User: What surface does this 85-residue minibinder cover on its target, a putative pterin-4-alpha-carbinolamine dehydratase from Bacteroidota?

Target: MIFLNKIRNFNTLQKKINTMWKEENNKLQRSFEFQDFSEAFAFMTRVALLAEKMNHHPHWTNEYNKVEFSLSTHDAGNIVTEKDHKLADAIEKIYK

Starting binder: SDEEVEELVNDILIAVKEFDLDPERVKRKMAKTRRGRKLWPVVKRLFELHEAGDDEGFKRTLRRVAREEGISALRTILRNLVESM

The two are predicted to dock like this:
């Protein structure tokens, strides 16, 4: 049973990190998937208001029920900064 | 949330206790990003606490990191550990 628990734990951990923000190639990236376009658009509307309040706006795309983010800080030379991590955390709070 | 922090703390503990990770491989993985380089000293201490059998110190360290660096720091740590398995 120890071997089976280790396989189960590996699969669980792997799935968890696949739903987390990943920093790669000077971008902080994540995607979200919803039941339909209406739910995706509602989410994007809330993120847009948040981004304006924080004065830090994402590069993002929407295709039907999927929203993809690619965050970076243009004024810092298009790299990931603390502003990007704070925006990502706030987006997660909206999604949860 | 406090619940999400505790879930990440437990996941990180599982990753270190059950998967026999090579600290040098983890170090090289974390060195690839600015955030990973900043957090490596925390992960090094986690390995030391694990070797000492100090689970409470391990958890307390991670809770402190979540307060001081934000919950995303724990997510970064977990990703680097899992990707080093």

Reply: It covers a largely helical surface where the target's nonpolar Phe10, Leu13, Ile17 and Met20 lie among polar residues such as Asn9, Lys16 and Asp89. The binder's first and fifth helices supply most of the contacts. All structures and outcomes here are computed predictions, not measurements. Each variant is compared with the parent sequence, meaning the best design so far.

User: Does changing the binder's Thr33 to His and Arg75 to Trp improve predicted binding?

Reply: No, predicted binding is worse. Loop residue 33 touches the target's Glu23 either way. In helix 5, Trp75 keeps arginine's contact with the target's Met20 and adds Lys16, but loses the salt bridge to Asp89. Neither replacement can be blamed separately, and both are dropped.

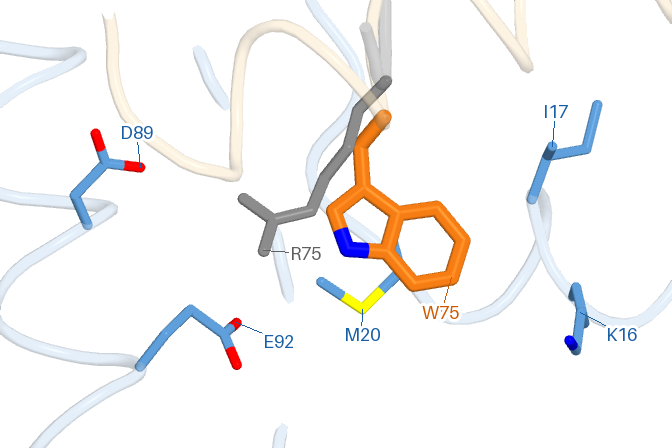
Arg75 to Trp, with the old side chain gray, the new one orange, and target Lys16, Met20 and Asp89 in blue. In every panel, a dashed line is a polar contact in that particular model; the discussion ignores those that don't recur across predictions.

User: Does Asp11 to Leu with Arg75 to Gln compromise recognition of the target?

Reply: No, modelled recognition improves, and this becomes the parent sequence. In helix 1, Leu11 lies against the target's Leu13 and Lys16, a spot that plausibly suits a nonpolar side chain. Aspartate's salt bridge to Lys16 goes, but the binder's Glu4 forms one instead. Gln75 stays on the target's Met20 without bridging to Asp89, so that bridge appears dispensable. Either replacement could carry the gain.

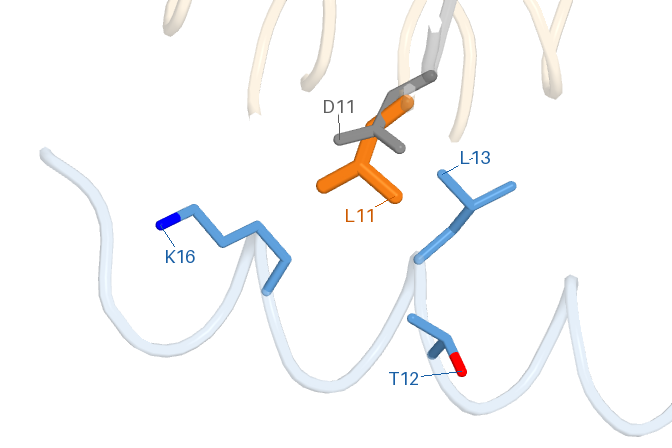
Asp11 to Leu, beside target Thr12, Leu13 and Lys16.

User: Is the Glu69 to Asn variant an improvement over the parent sequence?

Reply: No, it's a predicted step backward. Glu69, in helix 4, sits near the target's similarly charged Glu82, whereas Asn69 makes a backbone hydrogen bond with the target's Gln35. The binder shifts, and its Glu4 loses the bridge to the target's Lys16. That rearrangement may cost more than relieving the repulsion gains.

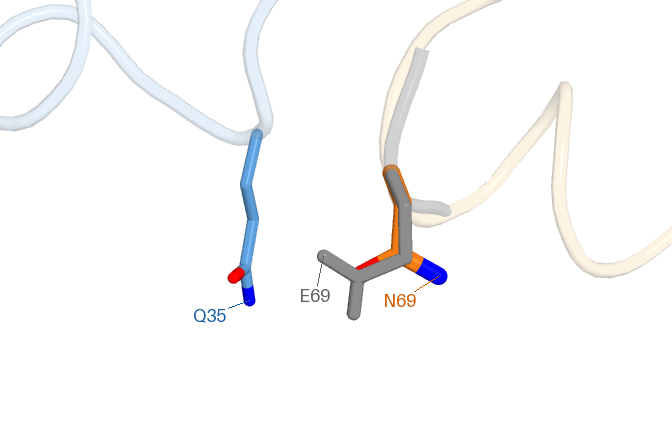
Glu69 to Asn near target Gln35, with the old binder overlaid on the new placement.

User: With Glu7 to Pro and Glu18 to Lys, would you expect a stronger or weaker binder?

Reply: Far weaker, by prediction. In the parent sequence, these helix 1 glutamates make a salt bridge to the target's Lys16 and a hydrogen bond to its Asn9, respectively. The variant cannot be placed reliably, so its contacts are unknown. Proline may disrupt the helix, and lysine may suit the site poorly.

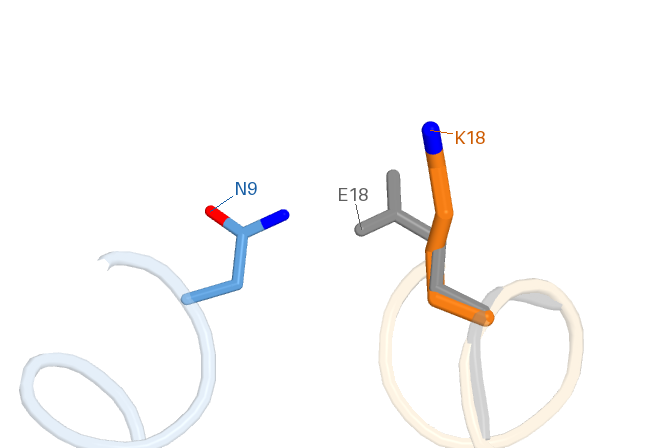
Glu18 to Lys near target Asn9, with the variant overlaid on the earlier placement.

User: How would Arg35 to Pro and Glu83 to Pro change the interaction?

Reply: They are predicted to weaken it greatly. Arg35, in helix 3, pairs with the target's Glu82 and rests on His85, and proline does neither. Pro83 gains a backbone hydrogen bond to the target's Gln14, but the binder's Glu18 and Phe19 lose hold of the target's Asn9. Both prolines fall within helices, which they may distort.

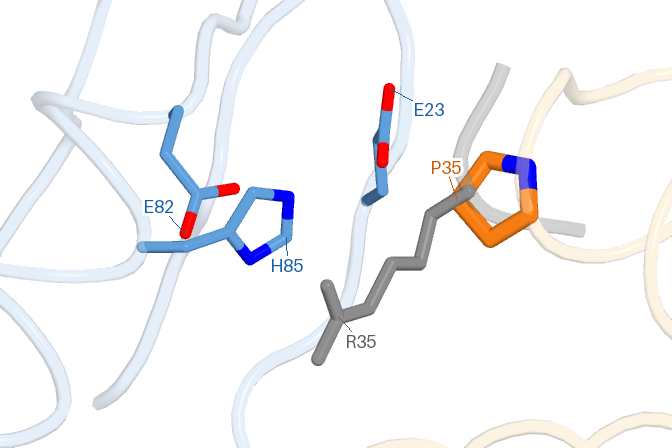
Arg35 to Pro, with target Glu23, Glu82 and His85.

User: Is Glu18 to Asp with Arg79 to Lys an upgrade or a downgrade?

Reply: A large predicted downgrade, although both charges are preserved. Asp18 still bonds to the target's Asn9. In helix 5, Arg79 hydrogen-bonds to the target backbone at Ile17, Met20 and Trp21, while Lys79 stays in contact but loses those bonds. Arginine's broad, hydrogen-donating tip probably matters, though this pair doesn't isolate it.

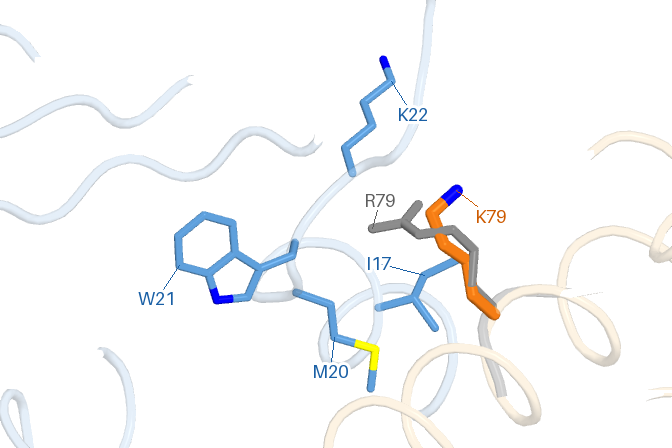
Arg79 to Lys, with target Ile17, Met20, Trp21 and Lys22.

User: Does Ile71 to Lys with Leu78 to Ala improve modelled binding?

Reply: No, modelled binding is worse. Both sit in helix 5. Lys71 adds a salt bridge to the target's Glu92, but Ala78 scarcely reaches the target's Ile17 and Met20, which leucine covers. The lost nonpolar packing may outweigh the new charge pair, and the binder's Glu4 and Arg35 also lose their salt bridges.

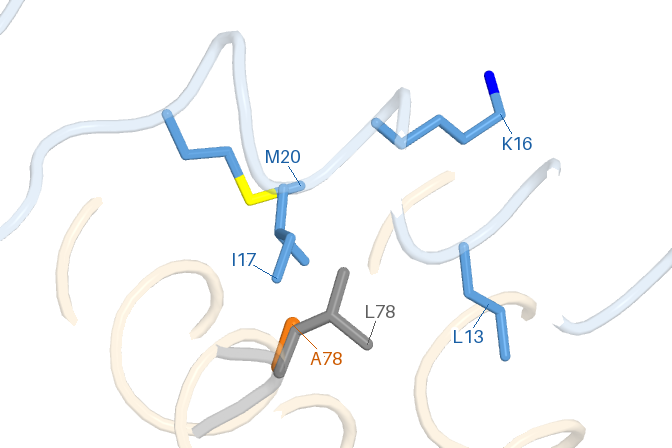
Leu78 to Ala, with target Leu13, Lys16, Ile17 and Met20.

User: Does Arg34 to Val with Leu78 to Trp compromise recognition?

Reply: Yes, predicted recognition suffers badly. Arg34, in helix 3, only grazes the target around Val80, while Leu78 fits against the target's Ile17 and Met20. Tryptophan may be too bulky there, but no dependable complex emerges to show this, and valine could also unsettle its helix.

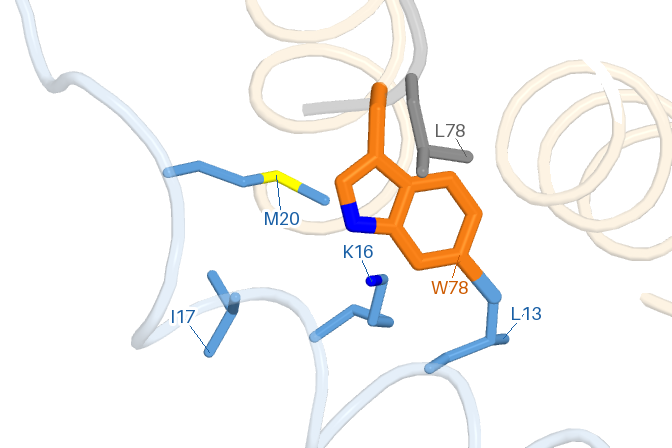
Leu78 to Trp, with target Leu13, Lys16, Ile17 and Met20.

User: Is Glu4 to Arg an improvement over the parent sequence?

Reply: Yes, a predicted improvement, and it is carried forward. Early in helix 1, Glu4 pairs with the target's Lys16 but lies close to its acidic Glu92. Arginine instead forms a salt bridge with Glu92, bonds to that residue's backbone and touches the target's Lys96. Turning repulsion into attraction likely explains the gain.

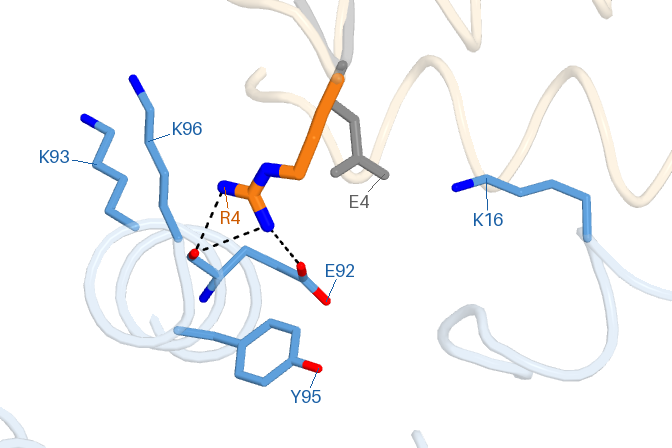
Glu4 to Arg, with target Lys16, Glu92 and Lys96.

User: Would you expect Leu11 to Lys and Phe19 to Tyr to give a stronger or weaker binder?

Reply: Much weaker, in the prediction. Phe19, in a binder loop, nestles against the target's Lys6, Asn9, Phe10 and Leu13. Tyrosine hydrogen-bonds to the target backbone but keeps only the packing with Phe10. Lys11 still touches the target's Leu13 and Lys16, bringing positive charge to a nonpolar residue and another lysine. Either increase in polarity could hurt.

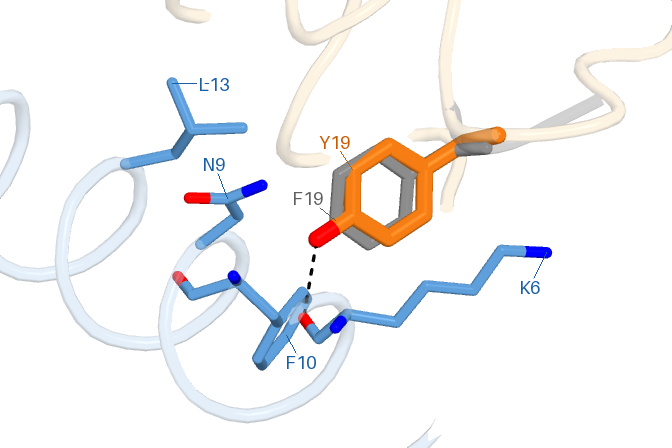
Phe19 to Tyr among target Lys6, Asn9, Phe10 and Leu13, with the old binder overlaid on the new placement.

User: How would His50 to Ala and Ser72 to Val change the interaction?

Reply: They are predicted to strengthen it, and both join the parent sequence. In helix 5, Val72 trades serine's hydrogen bonds with the target's Asp89 for packing against Trp21, Ala88 and Asp89. The binder's Gln75 also gains a bond to the backbone of that tryptophan. Position 50, in helix 3, has no lasting target contact either way, so valine is the likelier contributor, though it isn't tested alone.

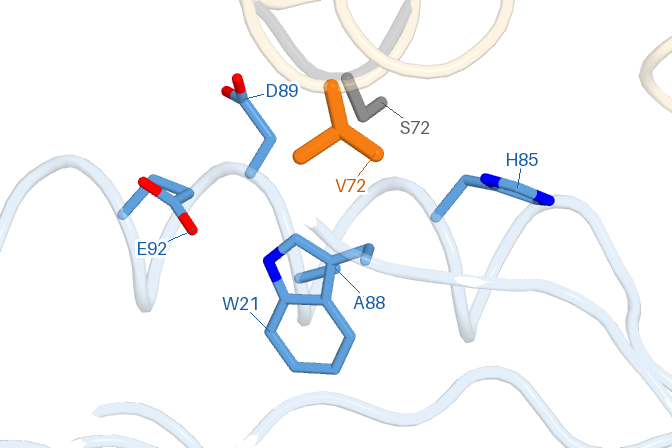
Ser72 to Val, with target Trp21, Ala88 and Asp89.

User: Is Glu18 to Gln an upgrade or a downgrade?

Reply: Neither; it's a predicted sideways move, so Glu18 stays. Glutamine keeps the hydrogen bond to the target's Asn9, suggesting that this contact doesn't need a negative charge.

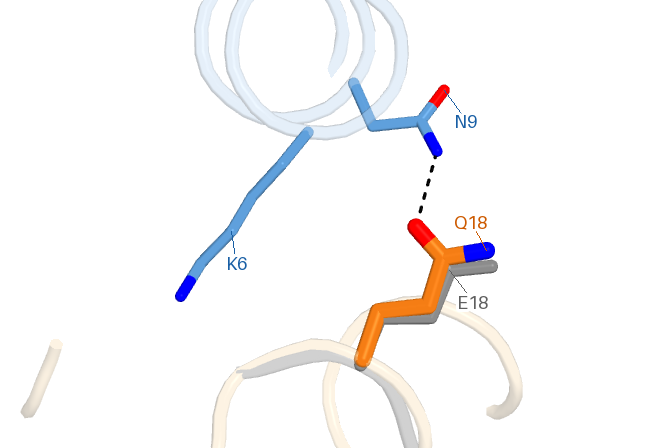
Glu18 to Gln, beside target Lys6 and Asn9.

User: Does Glu83 to Lys improve computed binding?

Reply: No, the computed effect is roughly neutral, and it isn't kept. Late in helix 5, Glu83 just brushes the target's Ile17 and Lys22. Lysine makes fuller contact with Ile17, but tolerance of a charge reversal suggests a peripheral position.

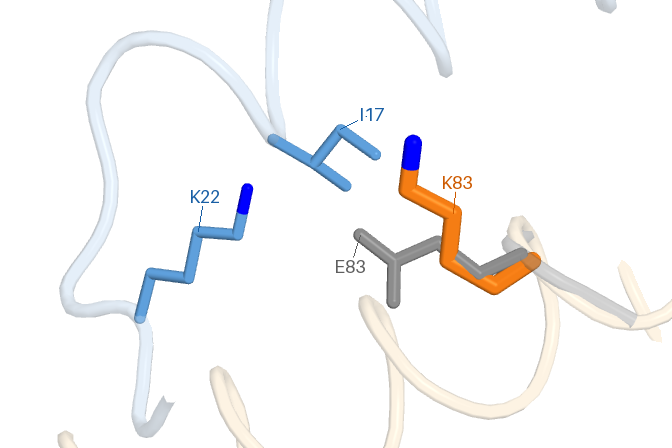
Glu83 to Lys, beside target Ile17 and Lys22.

User: Does Leu8 to Tyr compromise recognition?

Reply: Yes, modelled recognition is severely compromised. Leu8, in helix 1, hardly reaches the target's Lys16 and Met20, while tyrosine lies against both. These added contacts don't explain the loss.

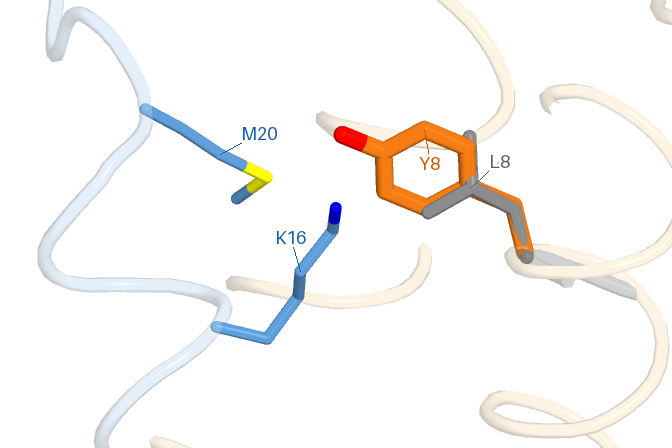
Leu8 to Tyr near target Lys16 and Met20, with the old binder overlaid on the new placement.

User: Is Phe19 to Tyr with Leu78 to Asp an improvement over the parent sequence?

Reply: No, it's predicted to be a long step backward, with no trustworthy bound arrangement. Aspartate would put a charge where leucine meets the target's nonpolar Ile17 and Met20, and tyrosine would add a hydroxyl near its Phe10. Both variants containing Tyr19 fare badly, but each includes another replacement.

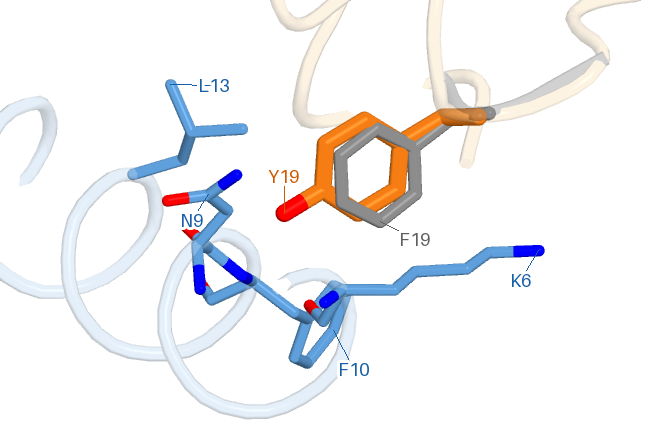
Phe19 to Tyr among target Lys6, Asn9, Phe10 and Leu13, with the variant overlaid on the earlier placement.

User: With Glu83 to Met, would you expect a stronger or weaker binder?

Reply: Neither; predicted binding is comparable, and Glu83 stays. Like glutamate, methionine only skims the target's Ile17, again suggesting that this side chain contributes little.

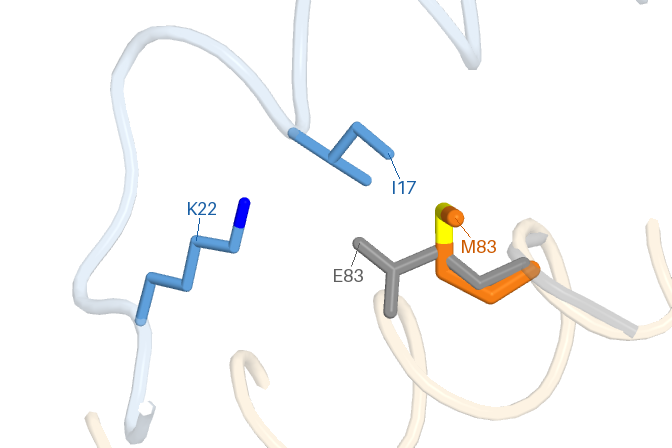
Glu83 to Met, beside target Ile17 and Lys22.

User: Which design is best overall?

Reply: The one combining Glu4 to Arg, Asp11 to Leu, His50 to Ala, Ser72 to Val and Arg75 to Gln. Its predicted binding is far better than the starting design's, and its interface is modelled with confidence.

Final binder: SDERVEELVNLILIAVKEFDLDPERVKRKMAKTRRGRKLWPVVKRLFELAEAGDDEGFKRTLRRVAREEGIVALQTILRNLVESM

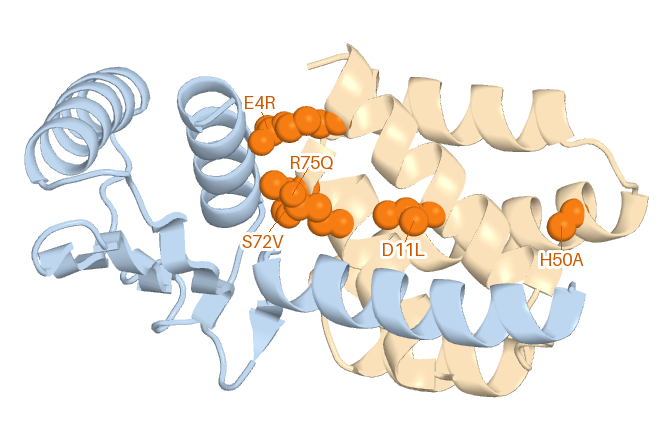
The final complex, with the target pale blue, the binder pale orange and side chains that differ from the start as orange spheres.

User: What does this target want from a binder?

Reply: The predictions favor well-fitted nonpolar side chains along the target's Phe10, Leu13, Ile17 and Met20, supplied by the binder's Leu11, Phe19 and Leu78, along with the untested Val82 and Met85. A compact valine at binder position 72 extends that packing to the target's Trp21 and Ala88.

Around this patch, they favor arginine at binder position 4, facing the target's Glu92, which is the only gain traced to a single replacement. Paired replacements suggest keeping Arg79 and Gln75 for hydrogen bonds to the target backbone, and Glu7 and Arg35 for salt bridges to the target's Lys16 and Glu82. Binder position 18 accepts glutamate or glutamine, while 83 accepts glutamate, lysine or methionine.

In the binder, the predictions disfavor tyrosine at 8 and asparagine at 69. Less certainly, because the replacements come in pairs, they argue against prolines in the contacting helices, lysine at 11 or 79, tyrosine at 19, and a tiny, bulky or charged side chain at 78.